# Tuning a minibinder against an ArsR-type helix-turn-helix protein

The target is an HTH arsR-type domain-containing protein from Pseudomonadota.

Target sequence: MRPSTRKPSPEPAGTSAELMESASEAAAELLKAMANPQRLRVLCLLVEREMSVGEINALVPISQSALSQHLAVLRENNLVATRREAQTVFYSVADGTVHDVIEVLHRNLCGPAQG

Starting binder: MSLFERAEEIMNEVFEILEENLGDSSLFDELFVSPPYNGLEYLRYLAENENITEEEFKEIVKEIIDEFEDLKEKLGDEYEDFINEIIEFLERYL

The two are predicted to dock like this:
């Protein structure tokens, strides 16, 4: 049995070591941006569905200026995406790795244990 | 006039002033994620979906005014006139 023998030319071994170091730094920056209880709360809400800023603030009881600062950190670190519809901005969790991490956290910390 | 109708009036007028003065600029796009604009969306959401009091409404308007004052200082003289227009408009709801 032979699947298509498509052989992209991978990077040399030294380049692989540089990619691992760069990936570790990027992962650390992403995790630092998550490392705040308010930002994690926001991300857990957004992993369930897209929300406007007003809805997020009603569910996260902090001042709107504090929320704006947290949302800026999340946007600047590509943890959330925005979509504008007329006068309203909607936030969602960024696709891919960020979504997977937040979903794991949400399932294990936000969902089952509240009694 | 209900608190939601007031919040809608505020949002519509502020949006028009921002659009007329900033149009397609990158600053206009940045304002949609800024503290004063987030405050407007929050006020509208609360007035629509919660039983907030007149006092709570006014407290949020005061915060929005403060944030527009901060924005005015950050942006400088070029933008002062329309931001003052927004602040004067918002003060009518206090």
């Amino acid at each position: 049995m032979r699947p298509s023998t498509r052989k992209p030319s991978p990077e040399p071994a030294g380049t692989s070591a540089e990619l691992m170091e760069s990936a570790s730094e990027a992962a650390a920056e992403l995790l630092k941006a998550m490392a705040n209880p308010q930002r994690l709360r926001v991300l857990c809400l957004l992993v369930e569905r897209e929300m406007s800023v007003g809805e997020i603030n009603a569910l996260v009881p902090i001042s709107q200026s504090a929320l704006s600062q947290h949302l800026a950190v999340l946007r600047e670190n590509n943890l959330v995406a925005t979509r504008r519809e007329a006068q309203t901005v909607f936030y969602s969790v960024a696709d891919g790795t960020v979504h997977d991490v937040i979903e794991v956290l949400h399932r294990n910390l936000c969902g089952p244990a509240q009694g | 006039m209900s608190l939601f109708e007031r919040a809608e009036e505020i949002m519509n007028e502020v949006f028009e002033i921002l659009e007329e003065n900033l149009g397609d600029s990158s600053l206009f796009d940045e304002l949609f994620v800024s503290p004063p604009y987030n405050g407007l969306e929050y006020l509208r959401y609360l007035a629509e979906n919660e039983n907030i009091t007149e006092e709570e409404f006014k407290e949020i308007v005061k915060e929005i005014i403060d944030e527009f004052e901060d924005l005015k200082e950050k942006l400088g003289d070029e933008y002062e006139d329309f931001i003052n227009e927004i602040i004067e408009f918002l003060e009518r709801y206090l």

All structures and effects described here are predictions from a structural model, and none has been verified by experiment.

## Mutant 1: Y45N and E63Y

Substituting Y45N in the binder's helix 3 and E63Y in helix 4 is expected to reduce affinity sharply. Tyr45 lies against the target's Gly54, Glu55 and Ala58, while Glu63 only grazes target Gln64. The mutant cannot be placed reliably on the target, so its contacts are unknown. Losing the broad tyrosine ring is a plausible cause, though either substitution could contribute. The starting design remains the template.

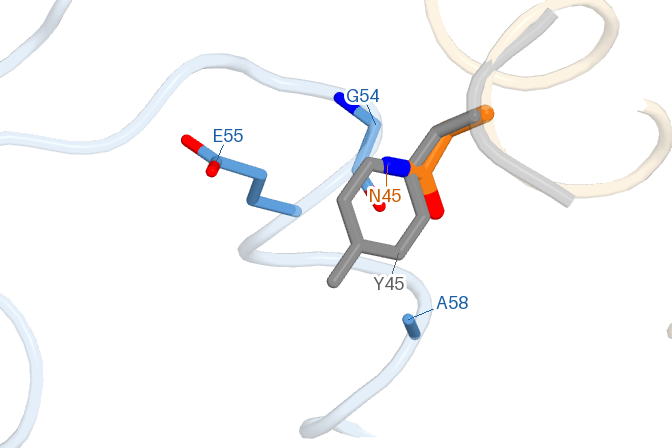
Y45N beside target Gly54, Glu55 and Ala58, with the old side chain in gray, the new one in orange and target residues in blue. Each close-up shows one of several predicted models, with close polar atoms joined by dashes; the text follows the consensus of the predictions, so the two can differ.

## Mutant 2: F32Q and Y45N

With F32Q and Y45N, predicted affinity is lower. Phe32, in helix 2, rests on the target's strand residues Arg84 and Val89. Gln32 stays against Arg84 and hydrogen-bonds to it and to the Ala86 backbone, but leaves Val89, which binder Val33 now touches. Asn45 reaches only target Gly54, and binder Tyr42 loses its contact there. The new hydrogen bonds apparently do not make up for the missing rings.

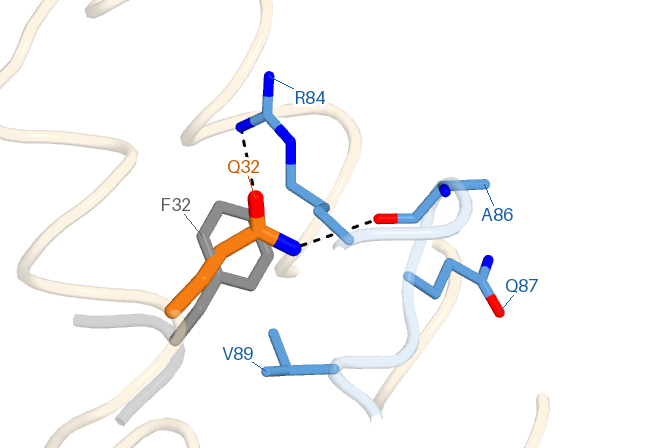
F32Q beside target Arg84, Ala86, Gln87 and Val89.

## Mutant 3: N38E and Y42H

The helix 3 pair N38E and Y42H outperforms the template in silico. Like the asparagine it replaces, Glu38 touches target Val53 and hydrogen-bonds to Ser68, but its longer side chain also reaches Tyr91. A carboxylate is a natural partner for these hydroxyl groups.

Binder Tyr42 sits against target Gly54 and Asn57, whereas His42 contacts Asn57 and Gln64 and adds a hydrogen bond to Asn57. Either substitution could explain the gain, and both go into the new template.

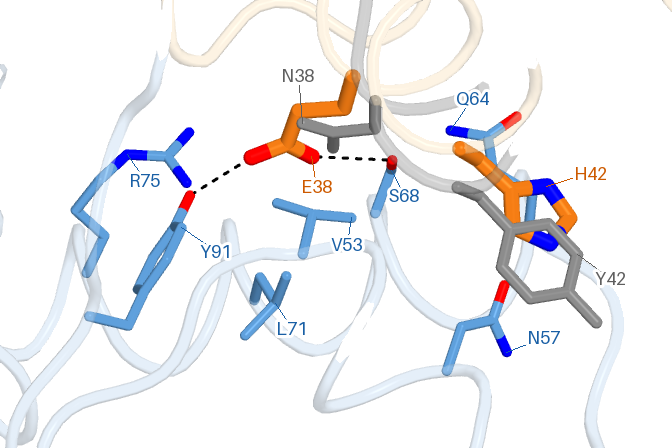
N38E and Y42H among target Val53, Asn57, Gln64, Ser68 and Tyr91.

## Mutant 4: E38Q and Y45S

Combining E38Q with Y45S sends computed binding far down. Gln38 preserves the glutamate's contacts with target Val53, Ser68 and Tyr91. Ser45 keeps target Gly54 but is too short to cover Glu55 and Ala58. That points to the lost ring, although removing the charge at binder position 38 may also matter.

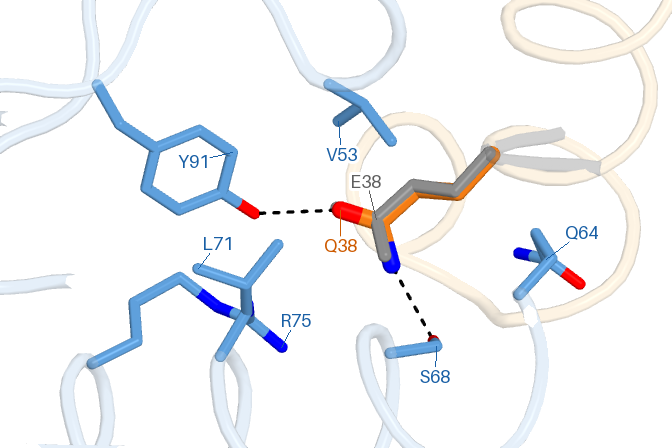
E38Q near target Val53, Ser68, Arg75 and Tyr91.

## Mutant 5: E38K and E41K

The charge reversals E38K and E41K, both in helix 3, are expected to hurt badly. In the template, Glu38 hydrogen-bonds to target Ser68 and Tyr91, and Glu41 to the backbone of target Val89. No dependable bound structure emerges for the mutant. A charged lysine side chain cannot accept hydrogen bonds, so it probably cannot stand in for these glutamates.

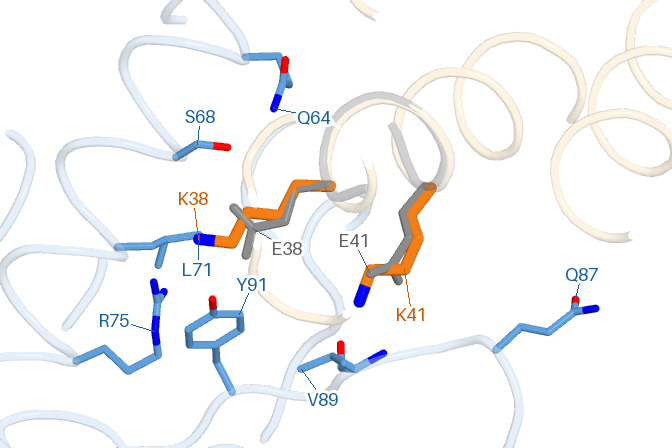
E38K and E41K laid onto the template's pose, near target Ser68, Arg75, Val89 and Tyr91.

## Mutant 6: D29E and F32Y

Together, D29E and F32Y in helix 2 underperform in silico. Asp29 forms a salt bridge with target Arg84 in this template, and the longer Glu29 hardly meets that residue. Tyr32 retains the ring's packing on target Arg84 and Val89 and adds a hydrogen bond to Arg84. The cost may lie in the lost salt bridge, in accommodating the new hydroxyl, or in both.

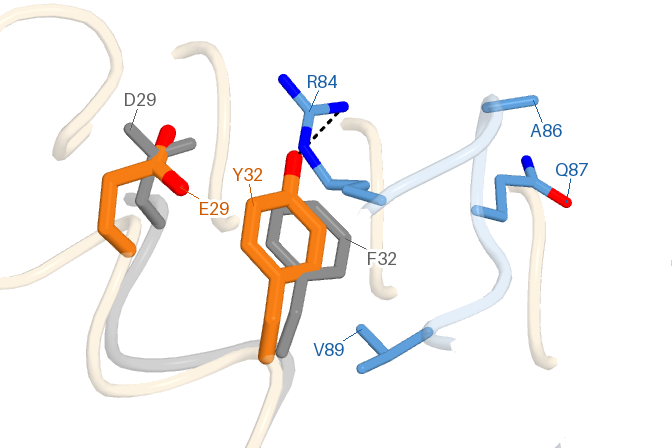
F32Y and D29E beside target Arg84, Ala86, Gln87 and Val89.

## Mutant 7: E38K

With E38K alone, predicted affinity is much lower. The model finds no convincing placement for the binder, even with its Glu41 intact. Lysine probably disrupts the hydrogen bonding to target Ser68 and Tyr91, and its positive charge may be unwelcome near target Arg75.

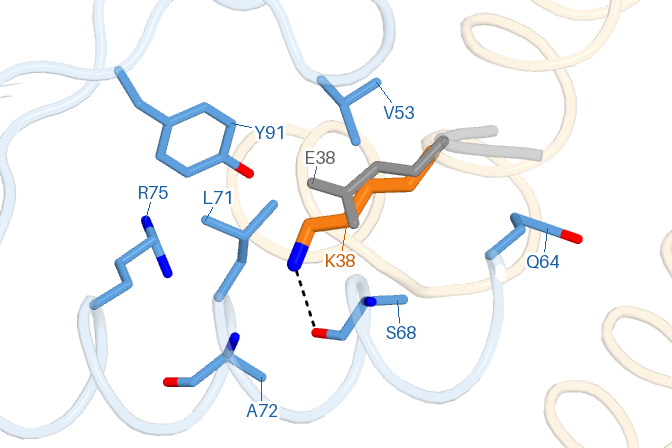
E38K with target Val53, Ser68, Leu71, Arg75 and Tyr91.

## Mutant 8: R44Q and E67F

R44Q in helix 3 and E67F in helix 4 leave computed binding about the same. Arg44 hydrogen-bonds to target Gln87 and Thr88, while Gln44 finds no lasting partner. Glu67 only brushes target Ser65 in this template, but Phe67 settles against both Gln64 and Ser65. The backbone of binder Val33 also gains a hydrogen bond to target Arg75. Gains and losses may cancel, and the template is unchanged.

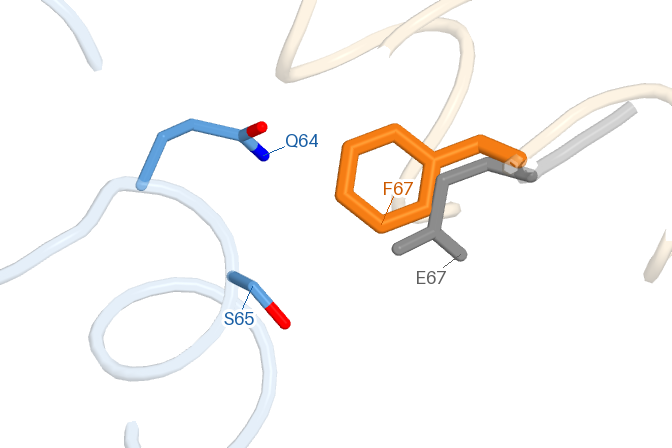
E67F beside target Gln64 and Ser65.

## Mutant 9: E67Q

The single substitution E67Q is expected to enhance affinity. In place of the glutamate's marginal contact with target Ser65, Gln67 makes a hydrogen bond to target Gln64. The side chains are nearly the same size, but a neutral amide can both donate and accept hydrogen bonds and is easier to draw out of water, which may suit this spot. Gln67 joins Glu38 and His42 in the template.

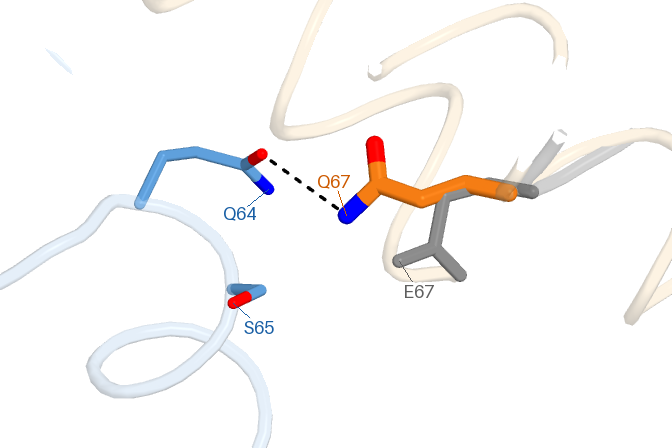
E67Q beside target Gln64 and Ser65.

## Mutant 10: N12T and I60K

Predicted affinity is essentially unchanged by N12T and I60K. Asn12, in helix 1, hydrogen-bonds to the target's loop residue Gln87, which Thr12 scarcely reaches. Binder position 60, in helix 4, has no consistent contact as either isoleucine or lysine. The Asn12 bond therefore looks dispensable, but neither substitution is kept.

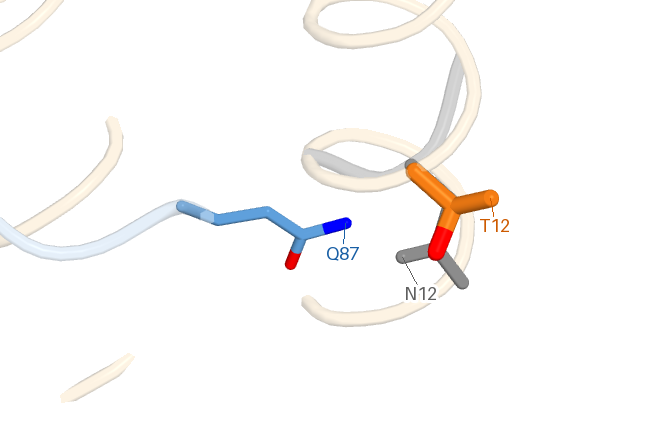
N12T next to target Gln87.

## Mutant 11: D29Q and G39A

Computed binding goes down with D29Q and G39A. Asp29, now only in faint contact with target Arg84, becomes a glutamine that hydrogen-bonds to it. In helix 3, Ala39 presses on target Gln64, which the glycine merely skims. These closer contacts do not explain the decline, though the added methyl group might crowd a tight spot.

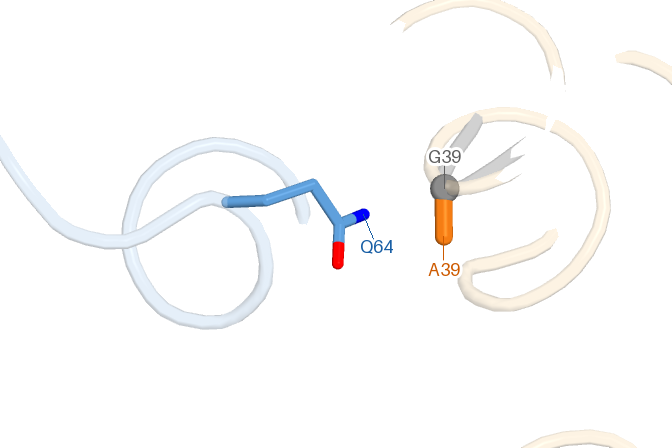
G39A next to target Gln64.

## Mutant 12: M11L and V33S

The mutant carrying M11L in helix 1 and V33S in helix 2 underperforms by a wide margin in silico. Leu11 lies on target Gln87 as methionine does, and Ser33 keeps valine's contact with target Arg75 while adding a backbone hydrogen bond to it. Elsewhere, binder Glu41 gains contact with target Thr88, and binder Arg44 loses its bond to Gln87. Such modest shifts hardly account for the size of the drop. Losing valine's nonpolar surface may contribute, but that effect is not isolated.

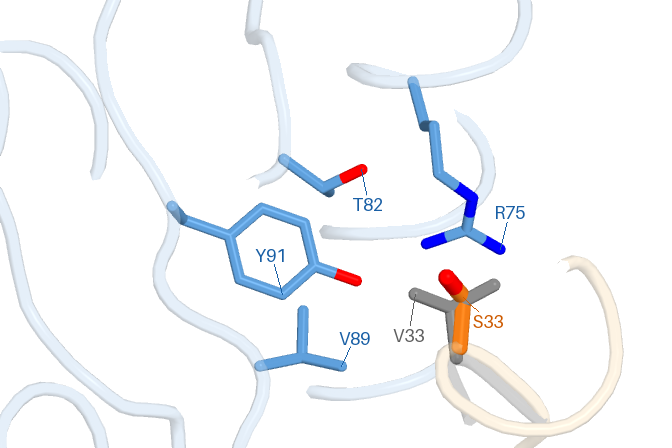
V33S among target Arg75, Thr82, Val89 and Tyr91.

## Mutant 13: E38K

Made in the template that now carries Gln67, E38K is again expected to reduce affinity greatly. Glu38 still engages target Val53, Ser68 and Tyr91, whereas the lysine version has no trustworthy bound arrangement. The repeat supports the inference that a positive side chain suits this site poorly.

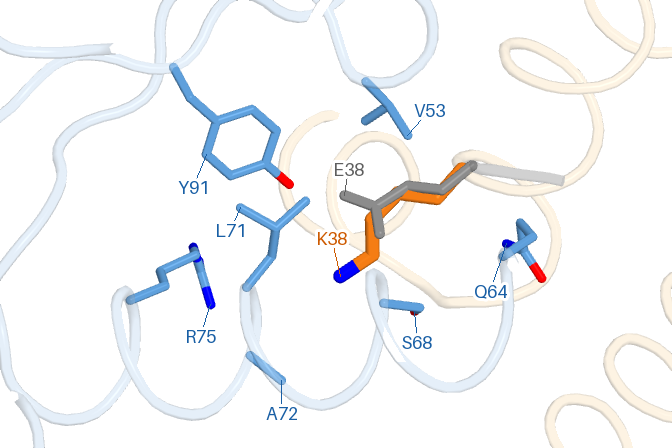
E38K near target Val53, Gln64, Ser68, Arg75 and Tyr91.

## Mutant 14: D29E and F32H

Pairing D29E with F32H makes predicted affinity far lower. The template's Asp29 grazes target Arg84 and its Phe32 covers Arg84 and Val89, but the mutant's position is too uncertain to assign contacts. D29E also appears in mutant 6, where the loss is smaller, so suspicion falls on the more polar histidine ring. The templates differ, however, which weakens the comparison.

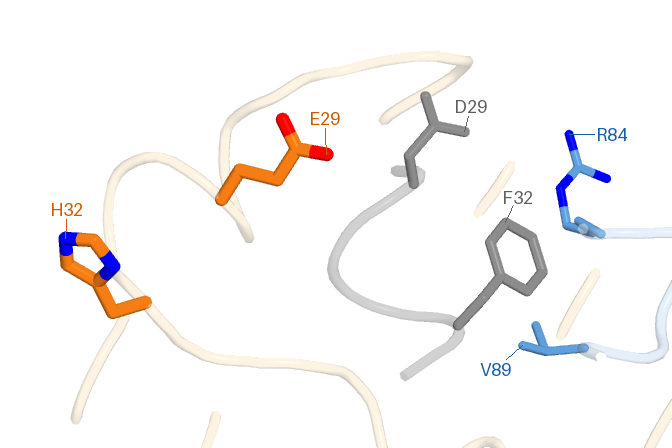
F32H and D29E laid onto the template's pose, beside target Arg84 and Val89.

## Mutant 15: F32Y and E41D

F32Y with E41D is expected to hurt. Tyr32 keeps target Arg84 and Val89, extends to Gln87 and hydrogen-bonds to the Ala86 and Gln87 backbone, while binder Phe28 gains contact with Arg84. The shorter Asp41 gives up the backbone of target Val89 for that of Val53 and Gly54. The original bond to the strand may be worth more than its replacements, or tyrosine may itself carry a cost.

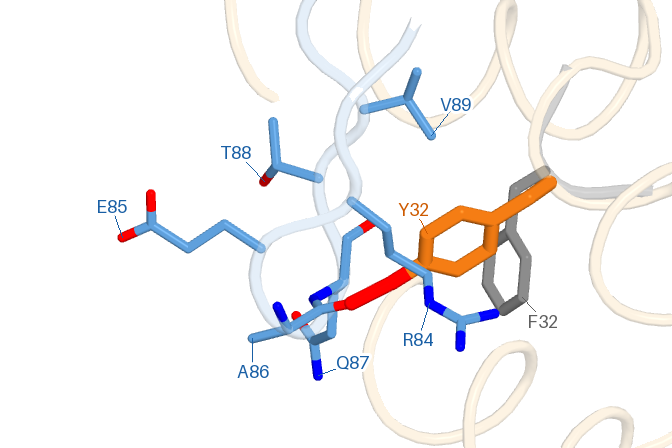
F32Y along the target segment from Arg84 to Val89.

## Mutant 16: F32W

On its own, F32W lowers computed binding. Trp32 spreads beyond target Arg84 and Val89 to Ala86 and Gln87. Meanwhile, binder Tyr37 stops packing against Gln87, and binder Arg44 loses its hydrogen bond to that residue. The larger ring seems to gain its contacts at the expense of other binder residues, and the template keeps Phe32.

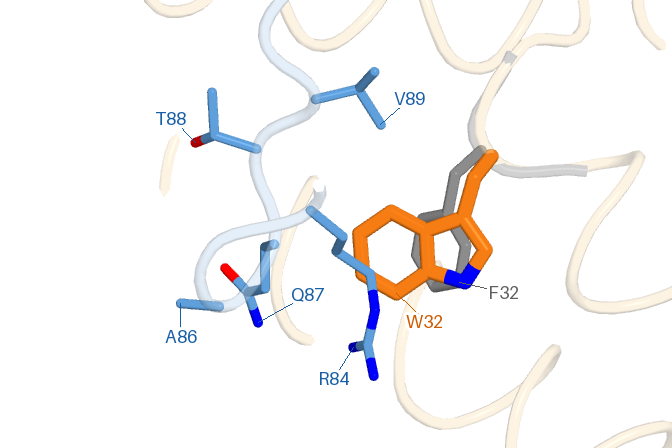
F32W beside target Arg84, Ala86, Gln87, Thr88 and Val89.

## The final design and what the target wants

The best design is mutant 9, which carries N38E, Y42H and E67Q. Its predicted affinity is much higher than the starting binder's, and its interface is modelled with confidence.

Final binder: MSLFERAEEIMNEVFEILEENLGDSSLFDELFVSPPYEGLEHLRYLAENENITEEEFKEIVKEIIDQFEDLKEKLGDEYEDFINEIIEFLERYL

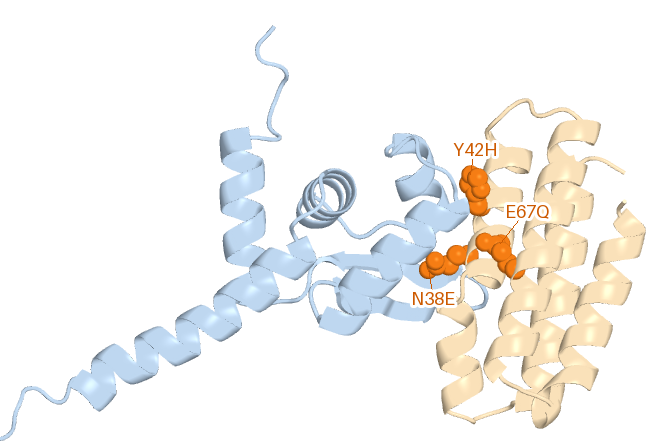
The final complex, with the target in pale blue, the binder in pale orange and the side chains from N38E, Y42H and E67Q as orange spheres.

The predictions favor an interface centered on binder helix 3, with polar side chains matched to specific partners. Glu38 serves the target's Ser68 and Tyr91 hydroxyls, Glu41 its Val89 backbone, and His42 its Asn57. Target Gln64 pairs with the backbone of binder Pro35 and with a neutral amide at position 67, the only gain traced to a single substitution.

They also favor packing from well-sized side chains: binder Tyr45 over target Gly54, Glu55 and Ala58, Phe32 on target Arg84 and Val89, and Val33 against target Arg75. Binder Met11, Asn12, Phe15, Tyr37 and Arg44 surround target Gln87, with some apparent tolerance at positions 12 and 44.

The clearest things to avoid are lysine at binder position 38 and, less severely, tryptophan at 32. Paired substitutions also cast doubt on small polar residues at 33 and 45, more polar replacements at 32, alanine at 39 and a shorter acid at 41. In these models, an added contact is no guarantee of improvement, especially when it displaces an existing one.